# Nanobody variants against bacterial tRNA(adenine(34)) deaminase

Target, tRNA(adenine(34)) deaminase from Bacteria: MQAERFMRRAVELARGNIGQGGRPFGAVLVRDGQVLAEAANGIHLDHDPSAHAEMLAIRRASAVLGTPRLDGCTIYASGHPCPMCLAAMYISGVGEAWYAYSNEDGAPYGLSTTAVYERLMAGPASPGSGLRQLRPEGEDGLYREWAQRCG

Starting nanobody, with residues counted sequentially along the chain: QVQLVESGGGLVQAGGSLRLSCAASGFTGRPIAEGWYRQAPGKEREFVAAILQLISSAYYADSVKGRFTISRDNAKNTVYLQMNSLKPEDTAVYYCAVDTLDPDNPYNGDRYWGQGTQVTVSS

Folding the sequences together gives this model.
């Protein structure tokens, strides 16, 4: 009941974003029955490829709370979170997440991130990752320096 | 103590079905993904299927799509692999895996493996 109302709001944000020239994605972030943040996909506004609705909601909720930790929070996303957004939920400690439209629902419209999930599931060392290590000559001890000053 | 206990393997005729189970317990970290991998003799261990815990979304290797189904029973903390239309090429030791993150430091994570269960598909 309350969860359904939050999800309806996320879908509402997604639908409204269409009229703004944006992709149809919205998110609502809740803790203890109260909305801490709402967002729609904002990629079209600043050309920020990370400006997914979930990412913006996480950033805004963290700013409101004054902490990068979102323990006890729930995200209601109108669409299936992409791998970036899901990782952000884990890193921030979001405890629960729901979505309305699946990657299967989005696939005919070019809105699915299934291929990105599959590529990541193959592992970071997979042939298609493009990720390579380059250690600058003489570079040593950065994390030791951090631990000594901040730890 | 972390324990992953696989069951359900065995010998089956081509075209048959098996259901694998993996009961998990004893984690101190937050489980984030559970999955199945397999290793045939002389080959590298390969991904079969995974389910992402937070959103319950399932992902499959191309070689098993449409034939295998991964599912989870949260109350029993058990993940299942339903294997239908089995082929001799599916013969392998199947391993359950669980990925975790430290809830206090999400940059620390571990992967745990079961001991494996043999699946043999005869032609």
């Amino acid at each position: 009941m309350q969860a359904e109302r939050f999800m309806r709001r996320a879908v509402e944000l997604a639908r409204g974003n269409i009229g703004q020239g944006g992709r149809p994605f919205g998110a609502v972030l809740v803790r203890d029955g109260q909305v801490l943040a709402e967002a729609a996909n904002g990629i079209h506004l600043d050309h920020d490829p990370s400006a997914h609705a979930e990412m913006l909601a996480i950033r805004r909720a963290s700013a409101v709370l004054g902490t990068p930790r979102l323990d006890g929070c729930t995200i209601y996303a109108s669409g299936h979170p992409c791998p970036m957004c899901l990782a952000a939920m884990y890193i921030s400690g979001v405890g629960e997440a729901w979505y309305a439209y699946s990657n299967e629902d989005g696939a005919p419209y070019g809105l699915s991130t299934t291929a990105v999930y599959e590529r990541l599931m193959a592992g970071p060392a997979s042939p298609g990752s493009g990720l390579r290590q380059l250690r600058p000559e003489g570079e040593d001890g950065l994390y030791r320096e951090w631990a000594q000053r901040c730890g | 103590q972390v324990q992953l206990v696989e069951s359900g393997g065995g010998l089956v005729q081509a075209g048959g079905s098996l259901r694998l189970s993996c009961a998990a317990s004893g984690f101190t970290g937050r489980p984030i993904a559970e999955g199945w991998y397999r290793q045939a003799p002389g080959k590298e261990r390969e991904f079969v299927a995974a389910i992402l815990q937070l959103i319950s979304s399932a992902y499959y290797a191309d070689s098993v799509k449409g034939r295998f189904t991964i599912s989870r029973d949260n109350a029993k903390n058990t993940v299942y692999l339903q294997m239908n239309s089995l082929k001799p090429e599916d013969t392998a030791v199947y391993y359950c895996a669980v990925d975790t993150l430290d809830p206090d430091n999400p940059y620390n994570g571990d992967r745990y493996w079961g001991q494996g269960t043999q699946v043999t598909v005869s032609s």

Nothing here has been measured in a laboratory: the structures are computed, and each effect is called from how a structure prediction model rates the interface.

## L52I and Y59M

This variant changes two CDR2 residues of the starting design, Leu52 to Ile and Tyr59 to Met. The predicted effect is neutral, and the working design stays as it was. Leu52 packs against the target's Leu86 and Tyr117; Ile52 keeps Leu86 but not Tyr117. Met59 still covers Tyr117 and Met121, as Tyr59 does. Both new side chains are bulky and largely nonpolar, which probably explains why so little changes.

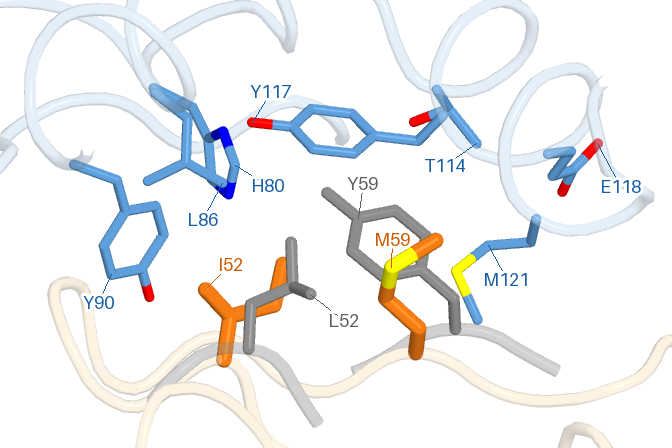
Close-up of L52I and Y59M near target residues Leu86, Tyr117 and Met121, with the old side chains in gray, the new ones in orange and the target's residues in blue. Only one of the repeated predictions is pictured each time, with dashes for its possible hydrogen bonds; some don't hold up in repeat predictions, and the text doesn't count them.

## R30H and I32Y

Here two CDR1 residues change together, Arg30 to His and Ile32 to Tyr. The variant is expected to be a much weaker binder, so neither substitution is kept. In the working design, the Arg30 side chain hydrogen-bonds to the backbone of the target's Val94 and lies against Tyr90. Ile32 also packs on Tyr90 and hydrogen-bonds to it through its own backbone. With both changes, the model no longer places the binder reliably, so there are no new contacts to compare. His is shorter than Arg and may not reach Val94, but the pair cannot be separated.

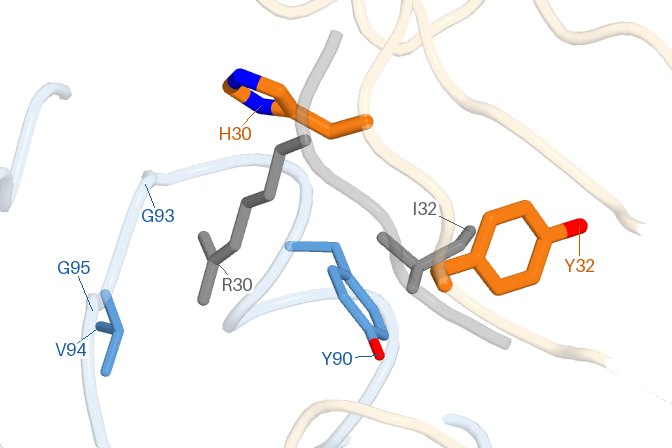
Close-up of R30H and I32Y near target residues Tyr90, Gly93, Val94 and Gly95.

## L52R, Q53M, L101E and P103S

Four substitutions come at once, two in CDR2 (L52R, Q53M) and two in CDR3 (L101E, P103S). Together they are expected to hurt badly, and the working design is unchanged. Leu52 sits on the target's Leu86 and Tyr117, Leu101 sits on Tyr90, and the backbone of Pro103 hydrogen-bonds to Arg69. Gln53 only grazes Tyr90. The variant yields no trustworthy interface. A likely reason is that Arg52 and Glu101 bring charge to places where Leu makes nonpolar contacts, though the share of each change is unknown.

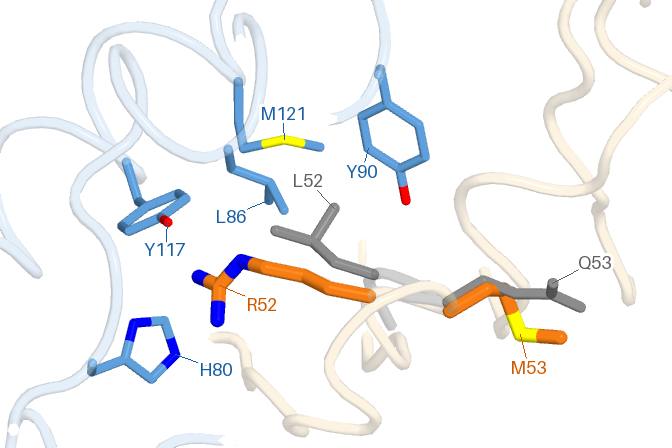
Close-up of L52R and Q53M near target residues Leu86, Tyr90, Tyr117 and Met121.

## Q53I and Y59I

This variant places Ile at two CDR2 positions, 53 and 59. It is expected to be a stronger binder, and both substitutions are carried forward. Ile53 touches the target's Tyr90 as lightly as Gln53 did. Ile59 stays on Tyr117 but exchanges Met121 for Glu118, while Arg30 no longer packs on Tyr90. The contacts do not account for the gain, since nothing is clearly added, and the two changes cannot be credited separately.

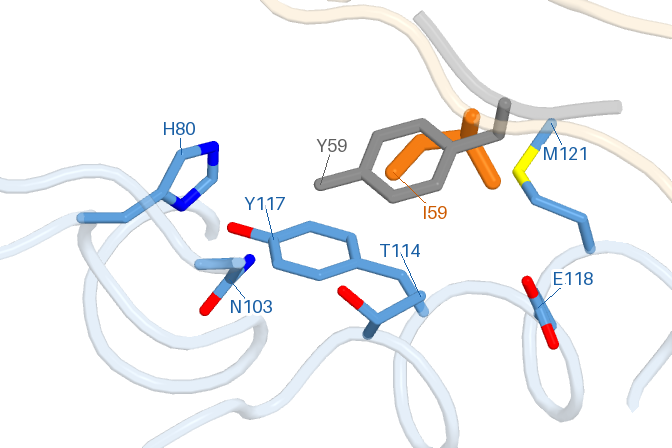
Close-up of Y59I near target residues Tyr117, Glu118 and Met121.

## L54I, I59N, L101Y and P106L

Two CDR2 changes (L54I, I59N) join two in CDR3 (L101Y, P106L). The predicted effect is strongly negative, and none is adopted. Leu54 is the most connected residue of CDR2, touching the target's Leu86, Met89, Tyr90, Glu96 and Ala97. Ile59 covers Tyr117 and Glu118, Leu101 meets Tyr90, and Pro106 meets Ile91. Once all four are altered, the predicted binding mode cannot be trusted. Asn59 may contribute by putting a polar amide where Ile packs on Tyr117, but any of the four could matter.

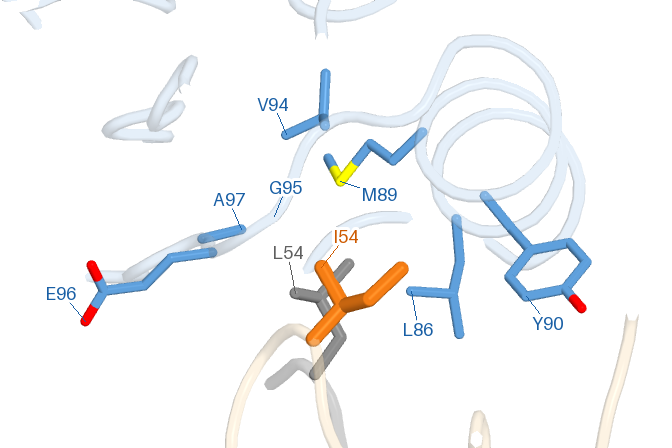
Close-up of L54I near target residues Leu86, Met89, Tyr90, Glu96 and Ala97.

## G29S, I53R, I59Y and R111V

This set spans all three loops: G29S in CDR1, I53R and I59Y in CDR2, and R111V in CDR3. I59Y restores the starting residue. The variant is expected to be a far weaker binder, and the working design keeps Gly29, Ile53, Ile59 and Arg111. Positions 29 and 111 have no steady target contact before or after, and Arg53 merely brushes Tyr90, as Ile53 does. Tyr59 returns to Tyr117 and Met121, and Leu52 also reaches Met121. Elsewhere, Phe47 leaves Met121 and the Pro103 backbone hydrogen bond to the target's Arg69 disappears. These modest shifts do not explain so large a drop.

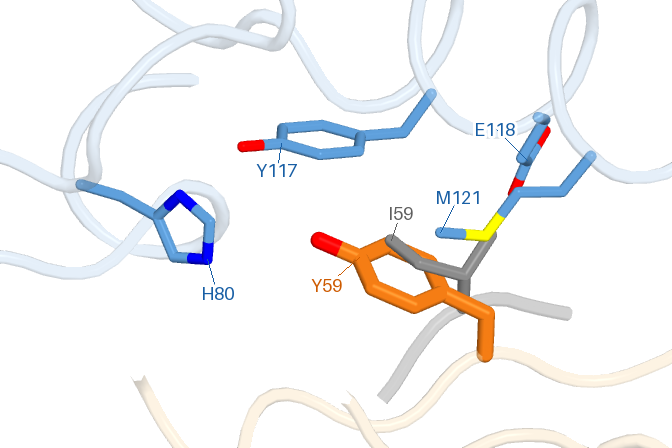
Close-up of I59Y near target residues His80, Tyr117, Glu118 and Met121.

## S57R and P106Y

Ser57 in CDR2 becomes Arg while Pro106 in CDR3 becomes Tyr. The pair is expected to weaken binding severely, so both original residues remain. Ser57 fits closely against the target's His80 and hydrogen-bonds to it; Pro106 packs on Ile91. No dependable pose emerges for the variant. Both replacements are much larger than what they replace, so crowding is a plausible cause, at either position or both.

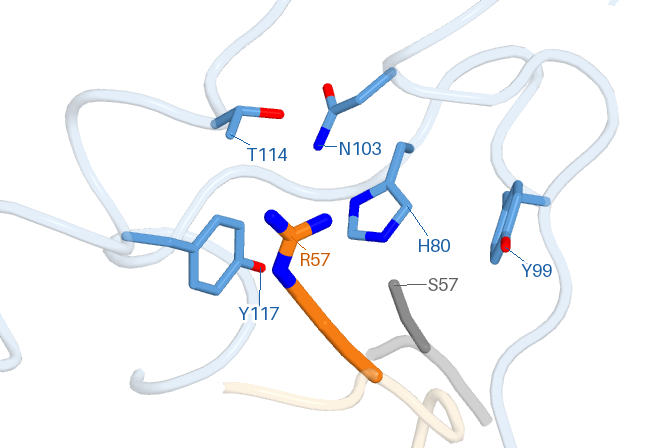
Close-up of S57R near target residues His80, Tyr99, Asn103, Thr114 and Tyr117.

## L52S

This variant makes a single substitution, Leu52 to Ser in CDR2. On its own it is expected to hurt a great deal, and Leu52 stays. Leu52 fills space against the target's Leu86 and Tyr117, whereas the model finds no reliable interface with Ser there. Ser is small and polar, so it probably cannot replace that nonpolar contact. Because nothing else changes, the predicted loss belongs to this position.

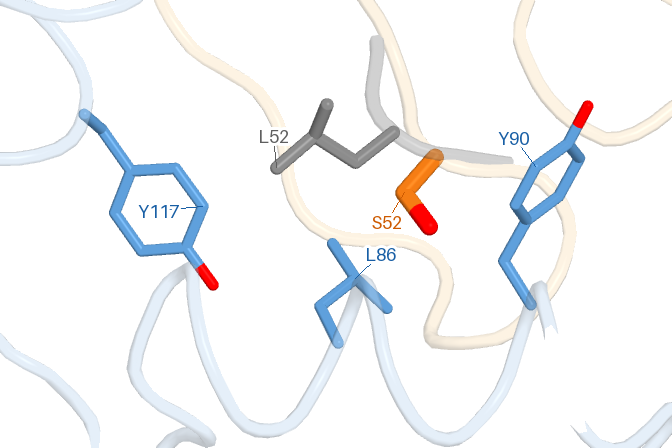
Close-up of L52S near target residues Leu86, Tyr90 and Tyr117.

## A50I and L54I

Two CDR2 residues become Ile: Ala50, which lies near the target's Met121, and Leu54. This variant is expected to be a weaker binder, and neither change is kept. Ile50 turns a light touch on Met121 into real packing. Ile54 keeps Leu86 and Tyr90 and gains Gly95 and a backbone-to-backbone hydrogen bond with Ala97, but gives up Met89 and Glu96. Ser57 gains a hydrogen bond to Tyr99. Against that, Arg30 loses its hydrogen bond to the Val94 backbone, and Lys65 loses its salt bridge with Glu118. Those two polar losses may outweigh the gains, whichever substitution causes them.

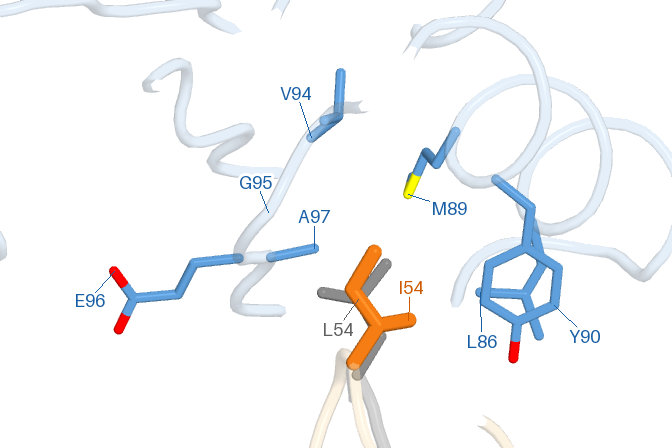
Close-up of L54I near target residues Leu86, Met89, Tyr90, Gly95, Glu96 and Ala97.

## I59L and L101I

Ile59 in CDR2 becomes Leu, and Leu101 in CDR3 becomes Ile. The predicted effect is close to nil, so the working design is left alone. Leu59 still packs on the target's Tyr117 and swaps Glu118 for Met121; Ile101 remains on Tyr90. Leu and Ile have the same size and nonpolar character, which likely makes them interchangeable here.

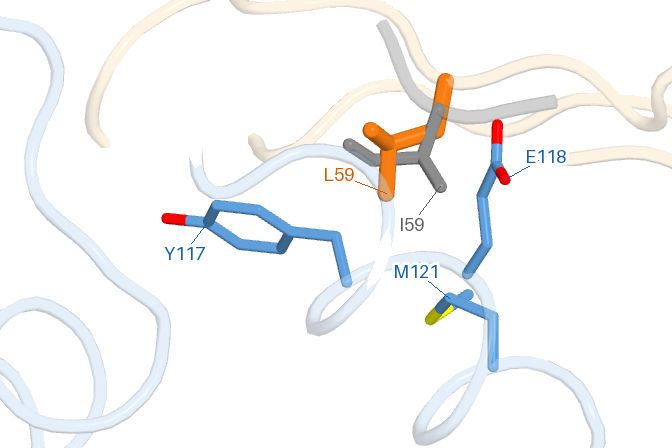
Close-up of I59L near target residues Tyr117, Glu118 and Met121.

## S57R and Y107D

Arg again replaces Ser57 in CDR2, this time alongside Y107D in CDR3. The variant is expected to be a much poorer binder, and both changes are dropped. Ser57 has its hydrogen bond and close packing on the target's His80, while Tyr107 makes only slight contact with Ile91. The predicted complex is again too uncertain to read. Arg57 is the feature shared with the earlier S57R variant, so its bulk is a reasonable suspect, although it has not been tested alone.

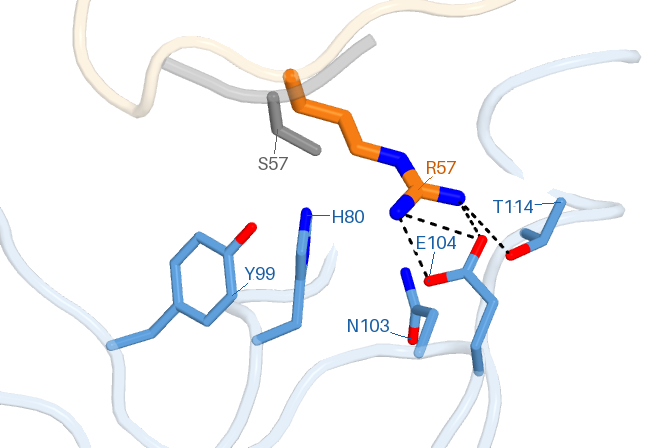
Close-up of S57R near target residues His80, Tyr99, Asn103, Glu104 and Thr114.

## L52F, I53K, I55E and I59R

Four CDR2 residues change together, three of them to charged side chains. The combination is expected to be very damaging, and the working design does not take it up. Leu52 packs on the target's Leu86 and Tyr117, Ile55 on Pro81, Leu86 and Tyr99, and Ile59 on Tyr117 and Glu118; Ile53 barely reaches Tyr90. The model gives no believable placement for the variant. Charge on a largely nonpolar face is the likeliest problem, but the individual contributions remain hidden.

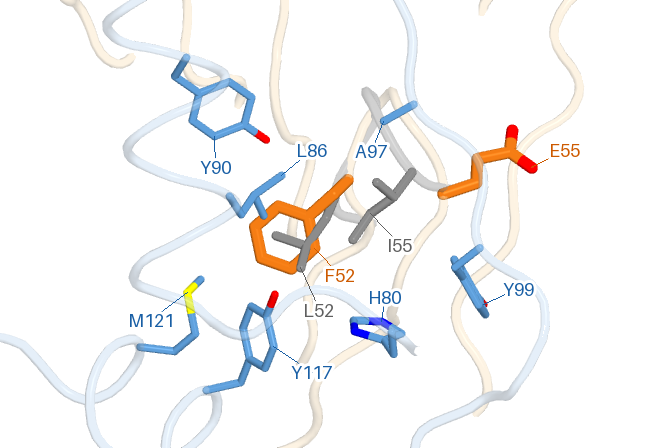
Close-up of L52F and I55E, with the variant laid onto the earlier design's pose, near target residues Leu86, Tyr99 and Tyr117.

## I55L

Ile55 in CDR2 becomes Leu, with no other change. This substitution is expected to help, and Leu55 joins the working design. Leu55 still packs on the target's Pro81 and Leu86 but no longer on Tyr99, and Ser57 loses its packing on His80 while keeping the hydrogen bond. The listed contacts therefore do not explain the improvement. Leu and Ile differ only in where they branch, so a subtle difference in fit is possible.

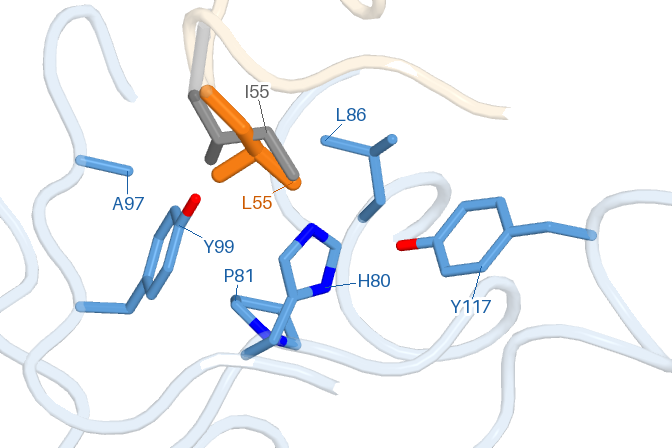
Close-up of I55L near target residues Pro81, Leu86 and Tyr99.

## L54I, L55V, S57T and L101F

Three CDR2 substitutions (L54I, L55V, S57T) are combined with L101F in CDR3. The predicted effect is strongly negative, and all four are left out. Yet the contacts look healthy. Ile54 keeps every neighbor Leu54 has, and Thr57 hydrogen-bonds to both His80 and Tyr99 of the target. Phe101 adds Ile91 to Tyr90, and the binder's Asp104 gains a salt bridge with Arg69. Val55 holds Pro81 and trades Leu86 for Ala97 and Tyr99. Nothing in this picture explains the drop; it shows that a fuller contact list need not mean a better prediction.

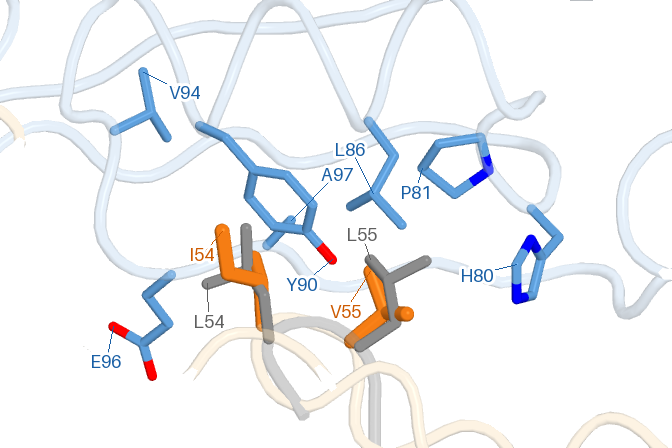
Close-up of L54I and L55V near target residues Pro81, Leu86, Tyr90, Glu96 and Ala97.

## E34M, L101F, P103R and P106K

One CDR1 change, E34M, accompanies three in CDR3: L101F, P103R and P106K. The variant is expected to be a far stronger binder, and all four substitutions are carried forward. Arg103 forms a salt bridge with the target's Asp71 and its side chain hydrogen-bonds to the Ser92 backbone, despite lying near the like-charged Arg69. The binder's Asp104 pairs with that Arg69. Phe101 spans Tyr90 and Ile91, while Lys106 gives up Pro106's contact with Ile91. Position 34 has no steady contact either way. The backbone hydrogen bond to Tyr90 passes from Ile32 to Pro31. The new charge pairs may drive the gain, but the four changes are not separated.

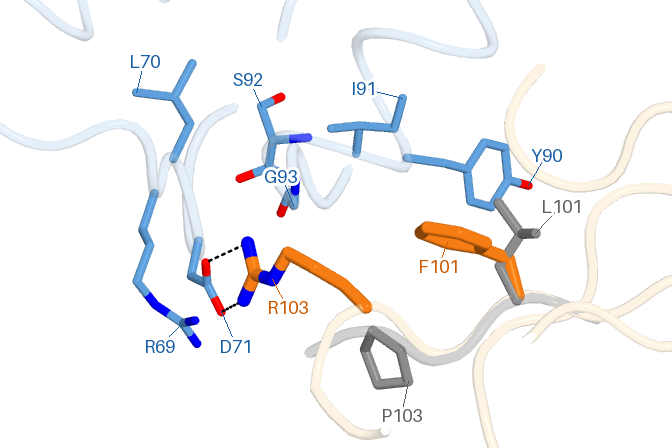
Close-up of L101F and P103R, with the old binder laid onto the new pose, near target residues Arg69, Asp71, Tyr90, Ile91 and Ser92.

## L52F, L54D, L55Y and F101P

Three CDR2 leucines and the CDR3 Phe101 are replaced together. This is expected to be a drastically weaker binder, and the working design stands. The four originals form much of the nonpolar contact: Leu52 with the target's Leu86 and Tyr117, Leu54 with Leu86, Met89, Tyr90, Glu96 and Ala97, Leu55 with Pro81 and Leu86, and Phe101 with Tyr90 and Ile91. Their replacements leave no interface that can be read with confidence. Asp54 would put a negative charge among nonpolar residues and close to Glu96, a probable but unisolated cause.

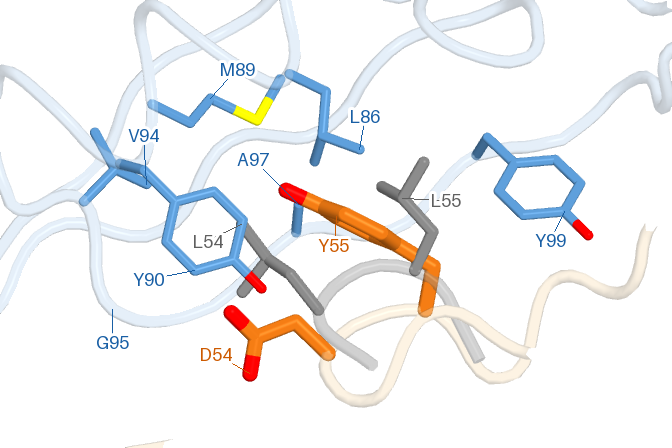
Close-up of L54D and L55Y, with the variant laid onto the earlier design's pose, near target residues Leu86, Met89, Tyr90 and Ala97.

## I32W and R103E

Ile32 in CDR1 becomes Trp, and Arg103 in CDR3 becomes Glu. Together they are expected to hurt, and neither is adopted. Trp32 packs on the target's Met121 as well as Tyr90, and Arg111 gains a hydrogen bond to the Met121 backbone. Glu103, however, has no steady target contact, so the salt bridge with Asp71 and the hydrogen bond to Ser92 are gone, as is the binder's Asp104 pairing with Arg69. Reversing the charge at 103 probably costs more than the new contacts return, though Trp32 may share the blame.

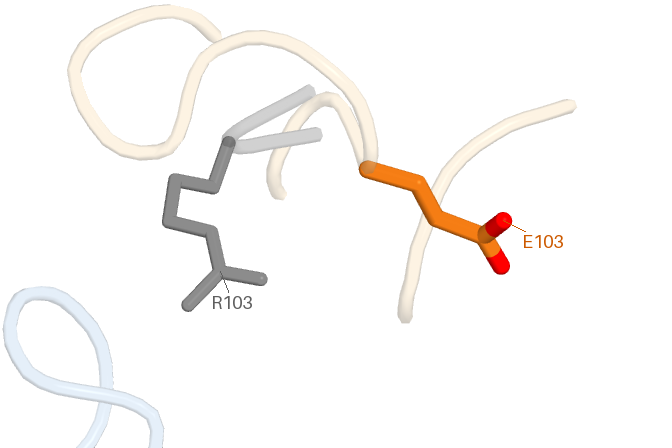
Close-up of R103E, with the old binder laid onto the new pose; no target residue is close enough to be drawn.

## The resulting design

The best design overall carries Q53I, Y59I, I55L, E34M, L101F, P103R and P106K. It is predicted to bind far more strongly than the starting nanobody.

Final nanobody: QVQLVESGGGLVQAGGSLRLSCAASGFTGRPIAMGWYRQAPGKEREFVAAILILLSSAIYADSVKGRFTISRDNAKNTVYLQMNSLKPEDTAVYYCAVDTFDRDNKYNGDRYWGQGTQVTVSS

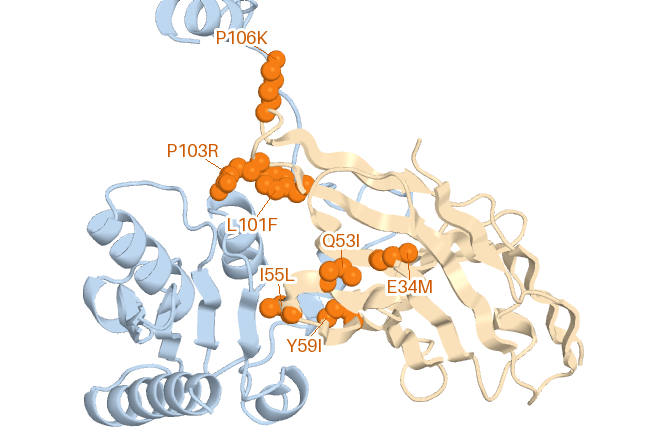
The whole final complex, with the target in pale blue, the binder in pale orange, and the side chains that differ from the start shown as orange spheres.

## What this target wants from a binder

The predictions favor a nonpolar CDR2 face against the target's Leu86, Tyr90 and Tyr117. Position 52 has the clearest evidence: Leu works, Ile appears tolerable, and Ser alone is predicted to be very harmful. At 55, Leu is favored over Ile by a direct comparison. Leu54 is worth keeping, since every variant that changes it does worse, though always in company. Position 59 suits Ile or Leu, while Asn and Arg appear only in poor combinations.

Ser57 is best left small, as both variants with Arg there fare badly. In CDR1, Arg30 and Ile32 are sensible to retain for their contacts with Tyr90 and Val94, but neither has been tested alone.

In CDR3, position 101 favors a nonpolar side chain facing Tyr90. Phe belongs to the best design but also to a poor variant, so it is no guarantee. Arg at 103 looks valuable opposite Asp71, with the binder's Asp104 opposite Arg69; Glu at 103 forfeits this arrangement.

Above all, the predictions favor keeping charge off the nonpolar CDR2 face and placing it where the target offers an opposite partner.